# Nanobody design against a DipZ thioredoxin-like domain

The target is a DipZ thioredoxin-like C-terminal domain-containing protein from Corynebacterium, possibly a single domain of it: MRRFSLEGRWRLAEQSITPVDKPGVVHLNYTAARVQLVASGRGTVTVTHPDGKREVHHVSSDGTLDLVRASKSRSEVIDIEVSKGLTIYSLTFG

The starting binder is a 123-residue nanobody (VHH): QVQLVESGGGLAQAGGSLRLSCAASGRTFSIRITAWFRQPPGKEREFVAAGLWNFGATYYADSVKGRFTISRDNAKNTVYLQMNSLKPEDTAVYYCAAAREGYIDDPEDYAYWGQGTQVTVSS

Backbone model:
Amino acid sequence: MRRFSLEGRWRLAEQSITPVDKPGVVHLNYTAARVQLVASGRGTVTVTHPDGKREVHHVSSDGTLDLVRASKSRSEVIDIEVSKGLTIYSLTFG
Amino acid sequence: QVQLVESGGGLAQAGGSLRLSCAASGRTFSIRITAWFRQPPGKEREFVAAGLWNFGATYYADSVKGRFTISRDNAKNTVYLQMNSLKPEDTAVYYCAAAREGYIDDPEDYAYWGQGTQVTVSS
């Protein structure tokens, strides 16, 4: 089961959400071996893991970002910080 | 055309719980956001919580985080607001609202509104 919650101010469009004014945070509780984010625009996506490790992903074109790649499925809560104006369409899990 | 009907309001003691329901009917397939707003006595309507159902996400006002939970039962076309650890400042008329798109926390972006249900929390 996957649950999201949002922090910050977001605008919902037909198939996407975009943080406005400030970076937005997605609090994601997932069970999977891989987590991917589909995004468009320019900016950064920063993942914070439960152990405090941070990973910065630069987005300069539309596409898919690998946020988590593990050898086995696991359950985690991660924070995904999305820079202002960067549009996200989906999270996918494998 | 979408109709929204709230229920489940009433009187609670501080620290207590209430569960609000928002039943939707009509052309509900076009709804992408369902939100709860509230209007405290003498104040303007304020955002409480929203569900972004096609995206699978929820969003909460800071004042209710950890205490309130929004959820949906698709089979019943019903959205719920579970309100725990109620405080007197939660006293308000609670409104269900729905939209296809817009700013999640802006009441001006919501096209459909219920009639409201009163929640009163006494100390």

The site covers target strand residues F4 to E7, W10 to A13, S16, I17, I88 and Y89, plus loop residues R2, R3, G8, R9, E14 and Q15. All structures and effects on binding described here are computed, not measured.

Each round makes replacements in the parent sequence, the best nanobody so far, and is compared with it. Numbering runs sequentially along each chain, without an antibody numbering scheme.

## Round 1: Y to L at position 59

Y59 lies in CDR2 of the starting nanobody, which has no reliable modelled placement and thus no contacts to describe. With leucine here, predicted binding is much stronger, and this becomes the parent sequence.

L59 rests against target L6 and E7. A smaller, flexible hydrophobic side chain probably fits beside L6 more easily than an aromatic ring.

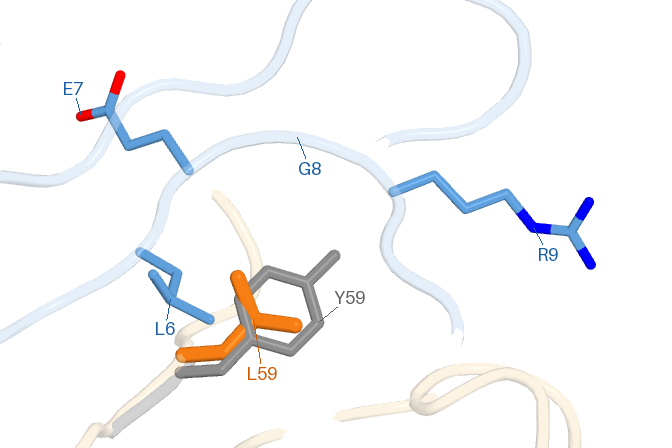
Y to L at position 59 near target L6, E7, G8 and R9, with the old side chain gray, the new one orange and target residues blue. Dashes in these pictures mark polar contacts in a single prediction; the discussion ignores those that don't recur across predictions.

## Round 2: G to A at position 56

G56, in CDR2, only grazes target F4. Alanine leaves predicted binding essentially unchanged, so glycine stays.

A56 has the same faint contact, suggesting that its methyl group finds little to engage.

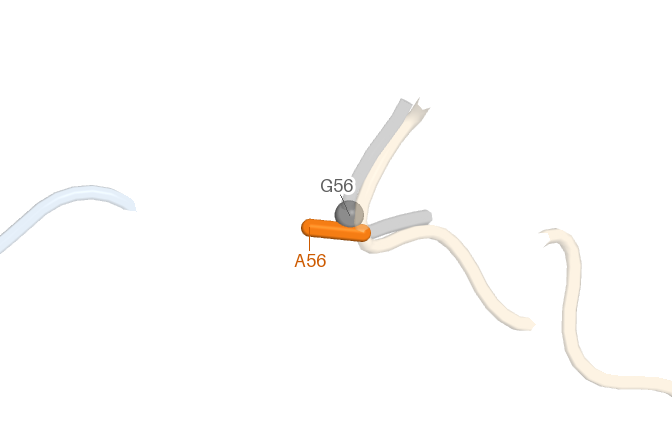
G to A at position 56, with no target residue near enough to draw.

## Round 3: R to H at position 32 and L to I at position 59

R32 in CDR1 brushes target L12 and E14, while L59 lies against target L6 and E7. Together, the replacements are predicted to weaken binding greatly and are dropped.

The nanobody no longer docks convincingly. Histidine is shorter and usually uncharged, and isoleucine branches closer to the backbone. Either change could be responsible.

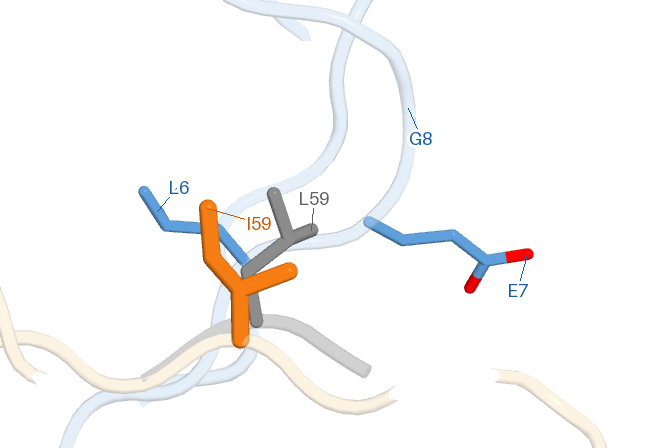
L to I at position 59 beside target L6, E7 and G8.

## Round 4: L to I at position 52 and T to V at position 58

Both positions are in CDR2. L52 lightly contacts target L6, L12 and I17, and T58 forms backbone-to-backbone hydrogen bonds with target F4 and L6. The pair is predicted to strengthen binding, and both enter the parent sequence.

I52 settles against target L12. V58 keeps the hydrogen bonds and adds contact with target S5. Binder G56 gains a backbone hydrogen bond to F4, while binder L59 loses contact with E7. Closer hydrophobic fit and valine's preference for strands may help, but neither replacement is tested alone.

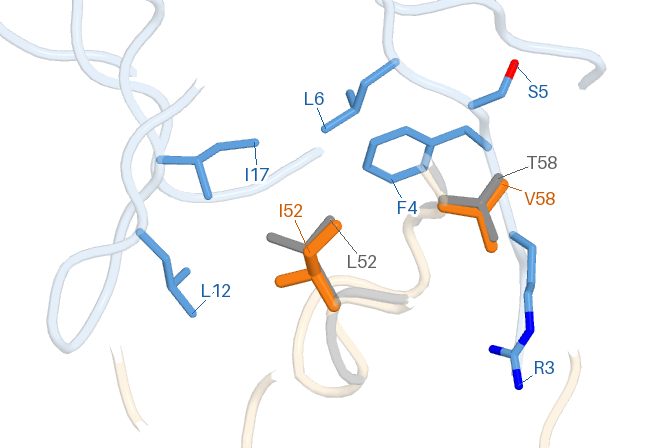
T to V at position 58 and L to I at position 52, with target R3 to L6, L12 and I17.

## Round 5: L to W at position 59

In the parent sequence, L59 sits against target L6. With tryptophan, predicted binding is far weaker, and leucine is retained.

The model yields no dependable complex. As with the original tyrosine, a large ring seems to suit this spot poorly.

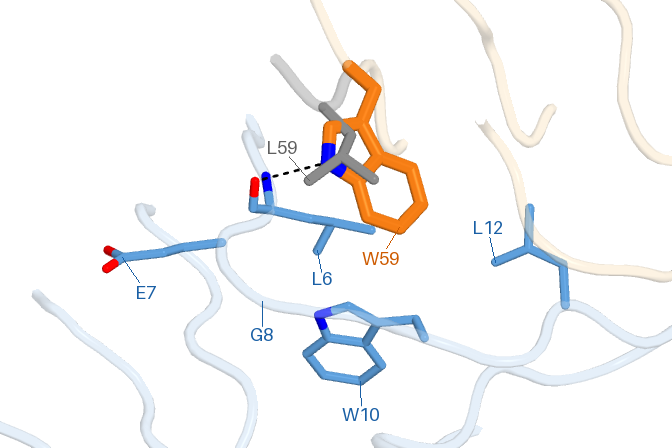
L to W at position 59 near target L6, E7, G8, W10 and L12.

## Round 6: F to I at position 55

F55 in CDR2 spreads across target L12, Q15, S16, I17 and Y89. Isoleucine makes little difference to predicted binding, and the parent sequence stands.

I55 retains only I17, but binder R32 gains contact with target L12, and binder L59 with target E7. These adjustments may offset the smaller footprint.

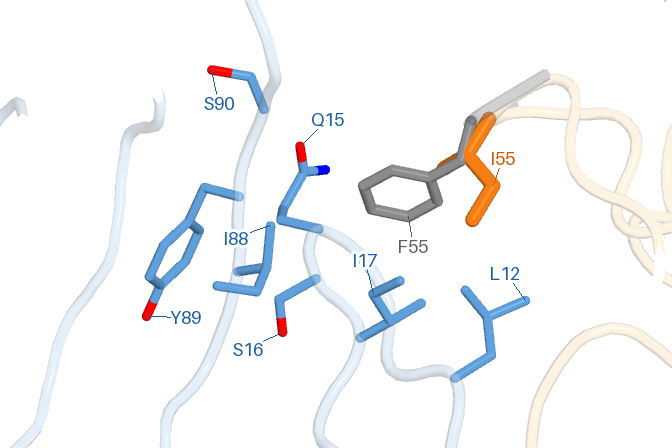
F to I at position 55 among target L12, Q15 to I17 and I88 to S90.

## Round 7: R to M at position 100 and I to Y at position 104

In CDR3, R100 skims target L12, while I104 lies against target W10 and hydrogen-bonds to it through both backbones. The combination is predicted to weaken binding sharply and is discarded.

No credible binding arrangement remains. Tyrosine might crowd W10 and disturb the backbone pairing, although a contribution from methionine cannot be excluded.

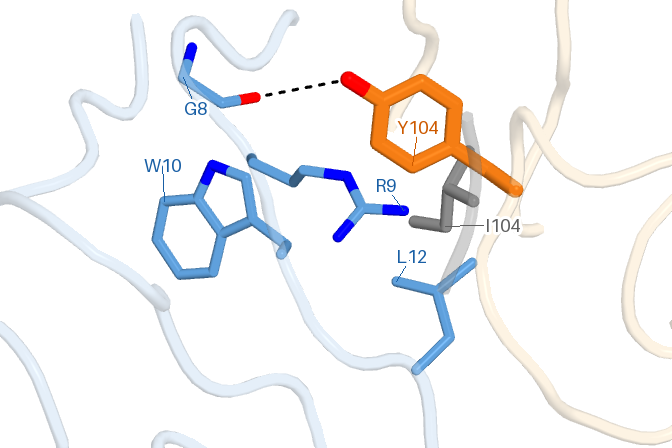
I to Y at position 104 beside target G8, R9, W10 and L12.

## Round 8: F to N at position 55

F55 covers the target patch around L12, I17 and Y89. Predicted binding is much weaker with asparagine, so phenylalanine remains.

N55 contacts target F4 instead, and binder G56 loses its backbone hydrogen bond to F4. Since isoleucine is tolerated, this patch appears to need a hydrophobic partner, though not necessarily an aromatic one.

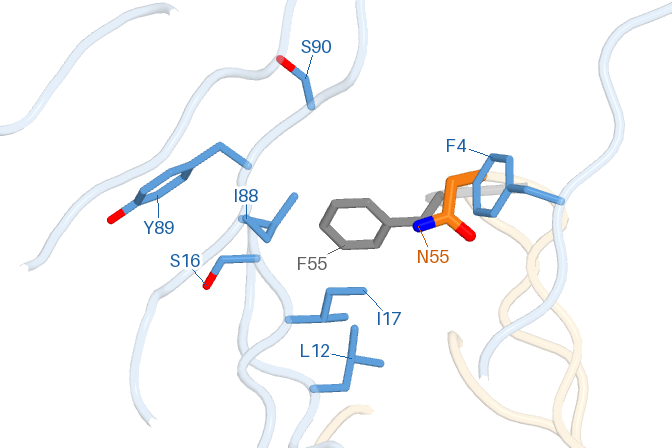
F to N at position 55 with target F4, L12, S16, I17 and I88 to S90.

## Round 9: A to L at position 57

A57 in CDR2 nestles against target F4 and L6. Leucine is predicted to weaken binding severely and is not kept.

The nanobody's placement becomes uncertain. Next to the paired backbones at position 58, there is probably room for a methyl group and little more.

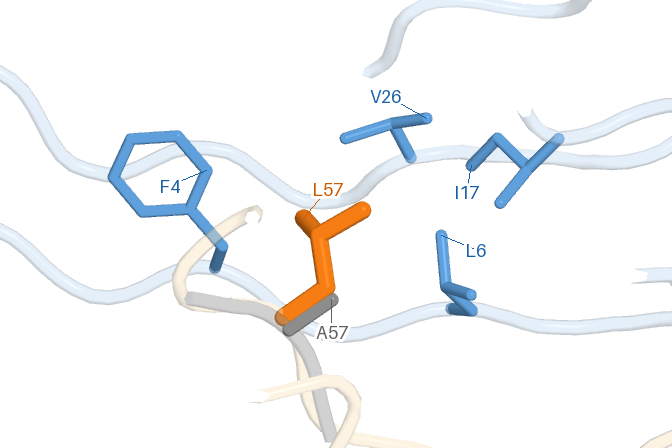
A to L at position 57 near target F4, L6, I17 and V26.

## Round 10: R to H at position 32 and G to E at position 102

R32 now lies against target E14 and hydrogen-bonds to its backbone. G102 in CDR3 makes a backbone-to-backbone hydrogen bond with target L12. Predicted binding is far weaker with these replacements, and neither is adopted.

There is no trustworthy docked structure. Histidine may not reach E14, and glutamate may crowd the backbone pairing. Both variants containing H32 fare badly, but each carries another replacement, so the cause stays open.

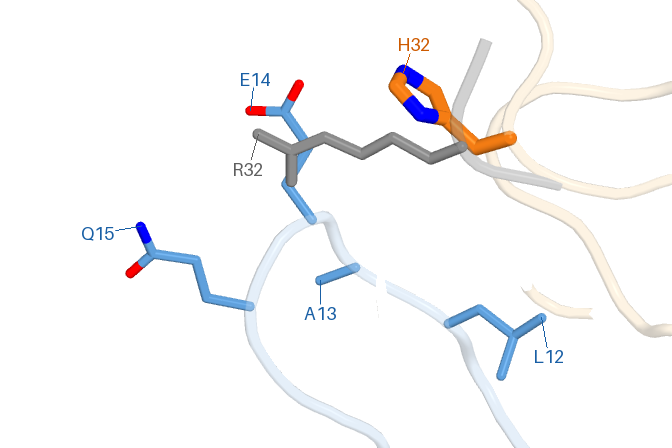
R to H at position 32 near target L12, A13, E14 and Q15.

## Round 11: D to N at position 105

D105 in CDR3 touches target R9 and forms a salt bridge with it. Asparagine is predicted to weaken binding, so aspartate stays.

N105 still touches R9, but the salt bridge disappears, as does binder Y103's contact with R9. New contacts from binder L59 to target E7 and binder I104 to target L12 do not compensate. The side chains are similar in shape, which points to the lost charge.

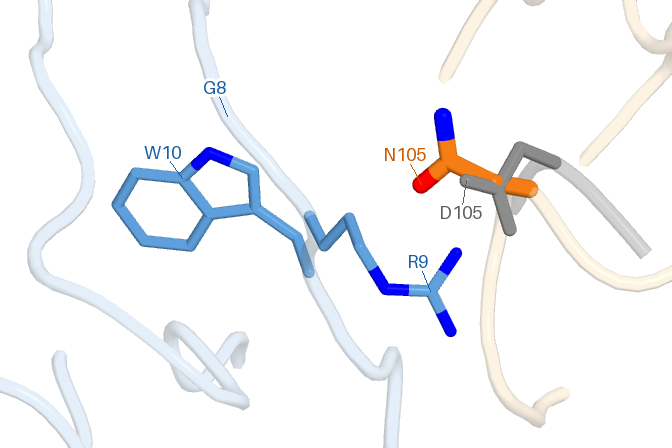
D to N at position 105 beside target G8, R9 and W10.

## Round 12: I to F at position 52 and L to I at position 59

I52 rests on target L12, and L59 on target L6. Replacing both is predicted to weaken binding greatly, and the parent sequence is unchanged.

F52 reaches target L12, A13 and I17, while I59 keeps L6. Binder F55 trades target L12 and Q15 for F4, I88 and S90, and binder I104 loses its backbone hydrogen bond to target W10. The added ring may displace its neighbours, but I59, also present in round 3, could contribute.

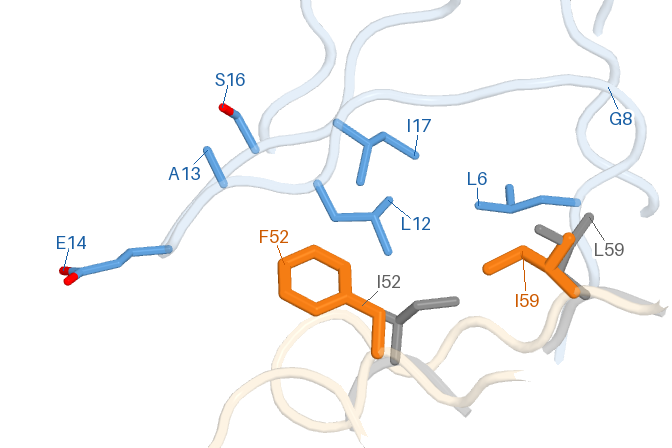
I to F at position 52 and L to I at position 59, with target L6, G8, L12 to E14, S16 and I17.

## Round 13: E to P at position 101

E101 in CDR3 has only glancing contact with target L12, A13 and E14. With proline, predicted binding is much weaker, and the replacement is dropped.

The model cannot place the nanobody reliably. Losing such faint contacts hardly explains this. Proline may instead constrain the loop just before G102, whose backbone pairs with the target.

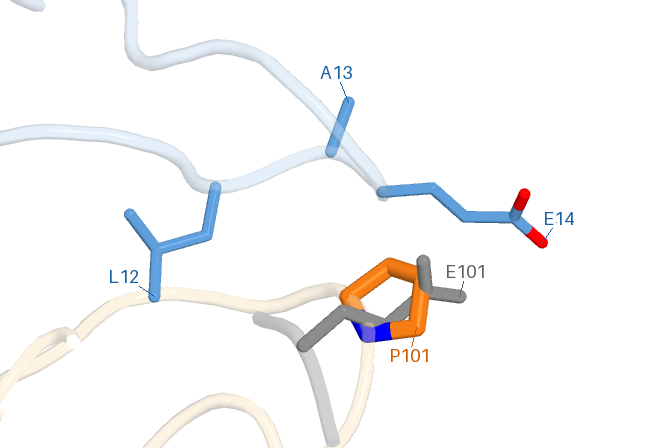
E to P at position 101 near target L12, A13 and E14.

## Round 14: Y to I at position 103

Y103 in CDR3 lies against target R9 and R11. Isoleucine is predicted to strengthen binding and joins the parent sequence.

I103 keeps those contacts, binder D106 gains a salt bridge with R9, and binder L59 regains target E7. A compact, strand-favouring residue may fit the arginines' aliphatic stems while letting D106 approach.

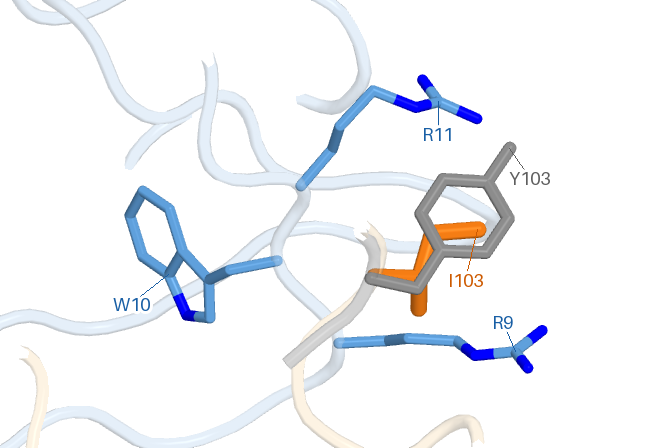
Y to I at position 103 beside target R9, W10 and R11.

## Round 15: G to A at position 56

In the current parent sequence, G56 skirts target R2, R3 and F4. Predicted binding is about the same with alanine, so glycine is kept.

A56 adds only a faint contact with target M1, consistent with a position at the interface's edge.

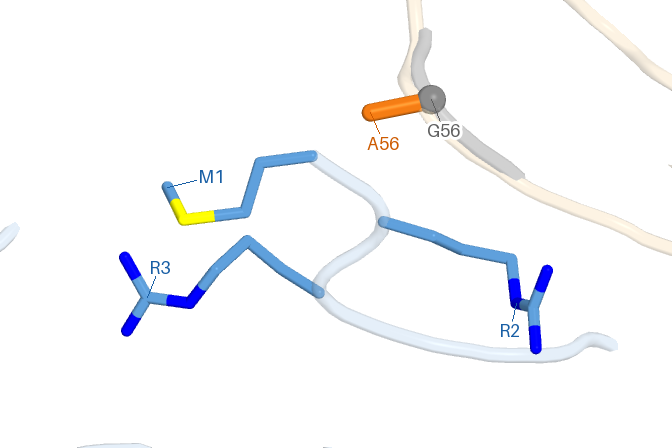
G to A at position 56 near target M1, R2 and R3.

## Round 16: R to L at position 100

R100 now forms a salt bridge with target E14. Leucine has no clear effect on predicted binding, and arginine stays.

L100 just brushes target L12. The salt bridge goes, along with binder R32's hydrogen bond to the E14 backbone, but binder E101 also no longer sits near the like-charged E14. Lost attraction and relieved repulsion may roughly cancel.

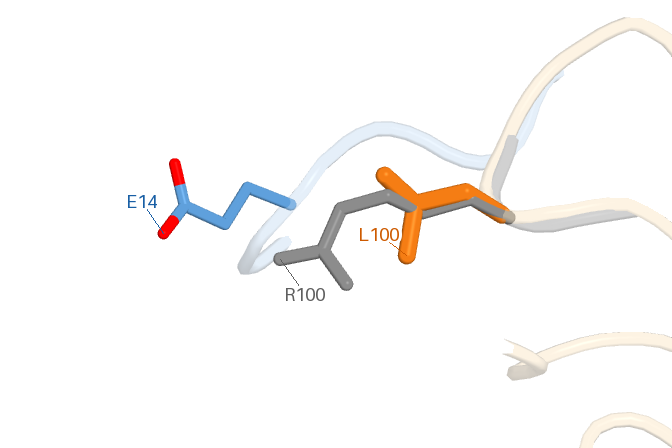
R to L at position 100 beside target E14.

## The resulting nanobody

The best design comes from round 14 and carries L to I at position 52, T to V at position 58, Y to L at position 59 and Y to I at position 103: QVQLVESGGGLAQAGGSLRLSCAASGRTFSIRITAWFRQPPGKEREFVAAGIWNFGAVLYADSVKGRFTISRDNAKNTVYLQMNSLKPEDTAVYYCAAAREGIIDDPEDYAYWGQGTQVTVSS

Its modelled interface is confident, and its predicted binding is far stronger than that of the start.

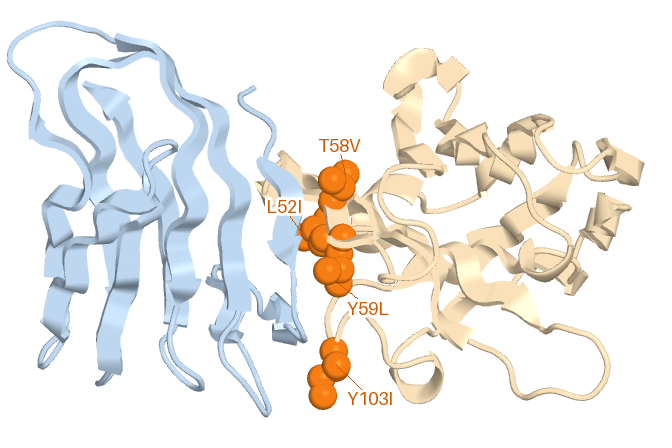
The final complex, with the target pale blue, the binder pale orange and side chains that differ from the start as orange spheres.

## What this target wants from a binder

The predictions favour backbone pairing from two loops: binder V58 with target F4 and L6, and binder G102 and I104 with target L12 and W10. Around these, they favour hydrophobic side chains of fitting size: alanine at 57, leucine at 59, isoleucine at 103, and phenylalanine or isoleucine at 55. Binder I33 and I52 cover target L12, though I52 and V58 are supported only as a pair.

Acidic binder residues D105 and D106 complement target R9, and neutralising D105 weakens predicted binding. Binder R32 and R100 pair with target E14, and framework K65 with target E7, although position 100 also accepts leucine. Position 56 takes glycine or alanine.

The predictions argue against large aromatics at 59, leucine's bulk at 57, polar asparagine at 55 and proline at 101. Binder H32, F52, I59, M100, E102 and Y104 warrant caution, but appear only in combinations, so their individual effects remain unresolved.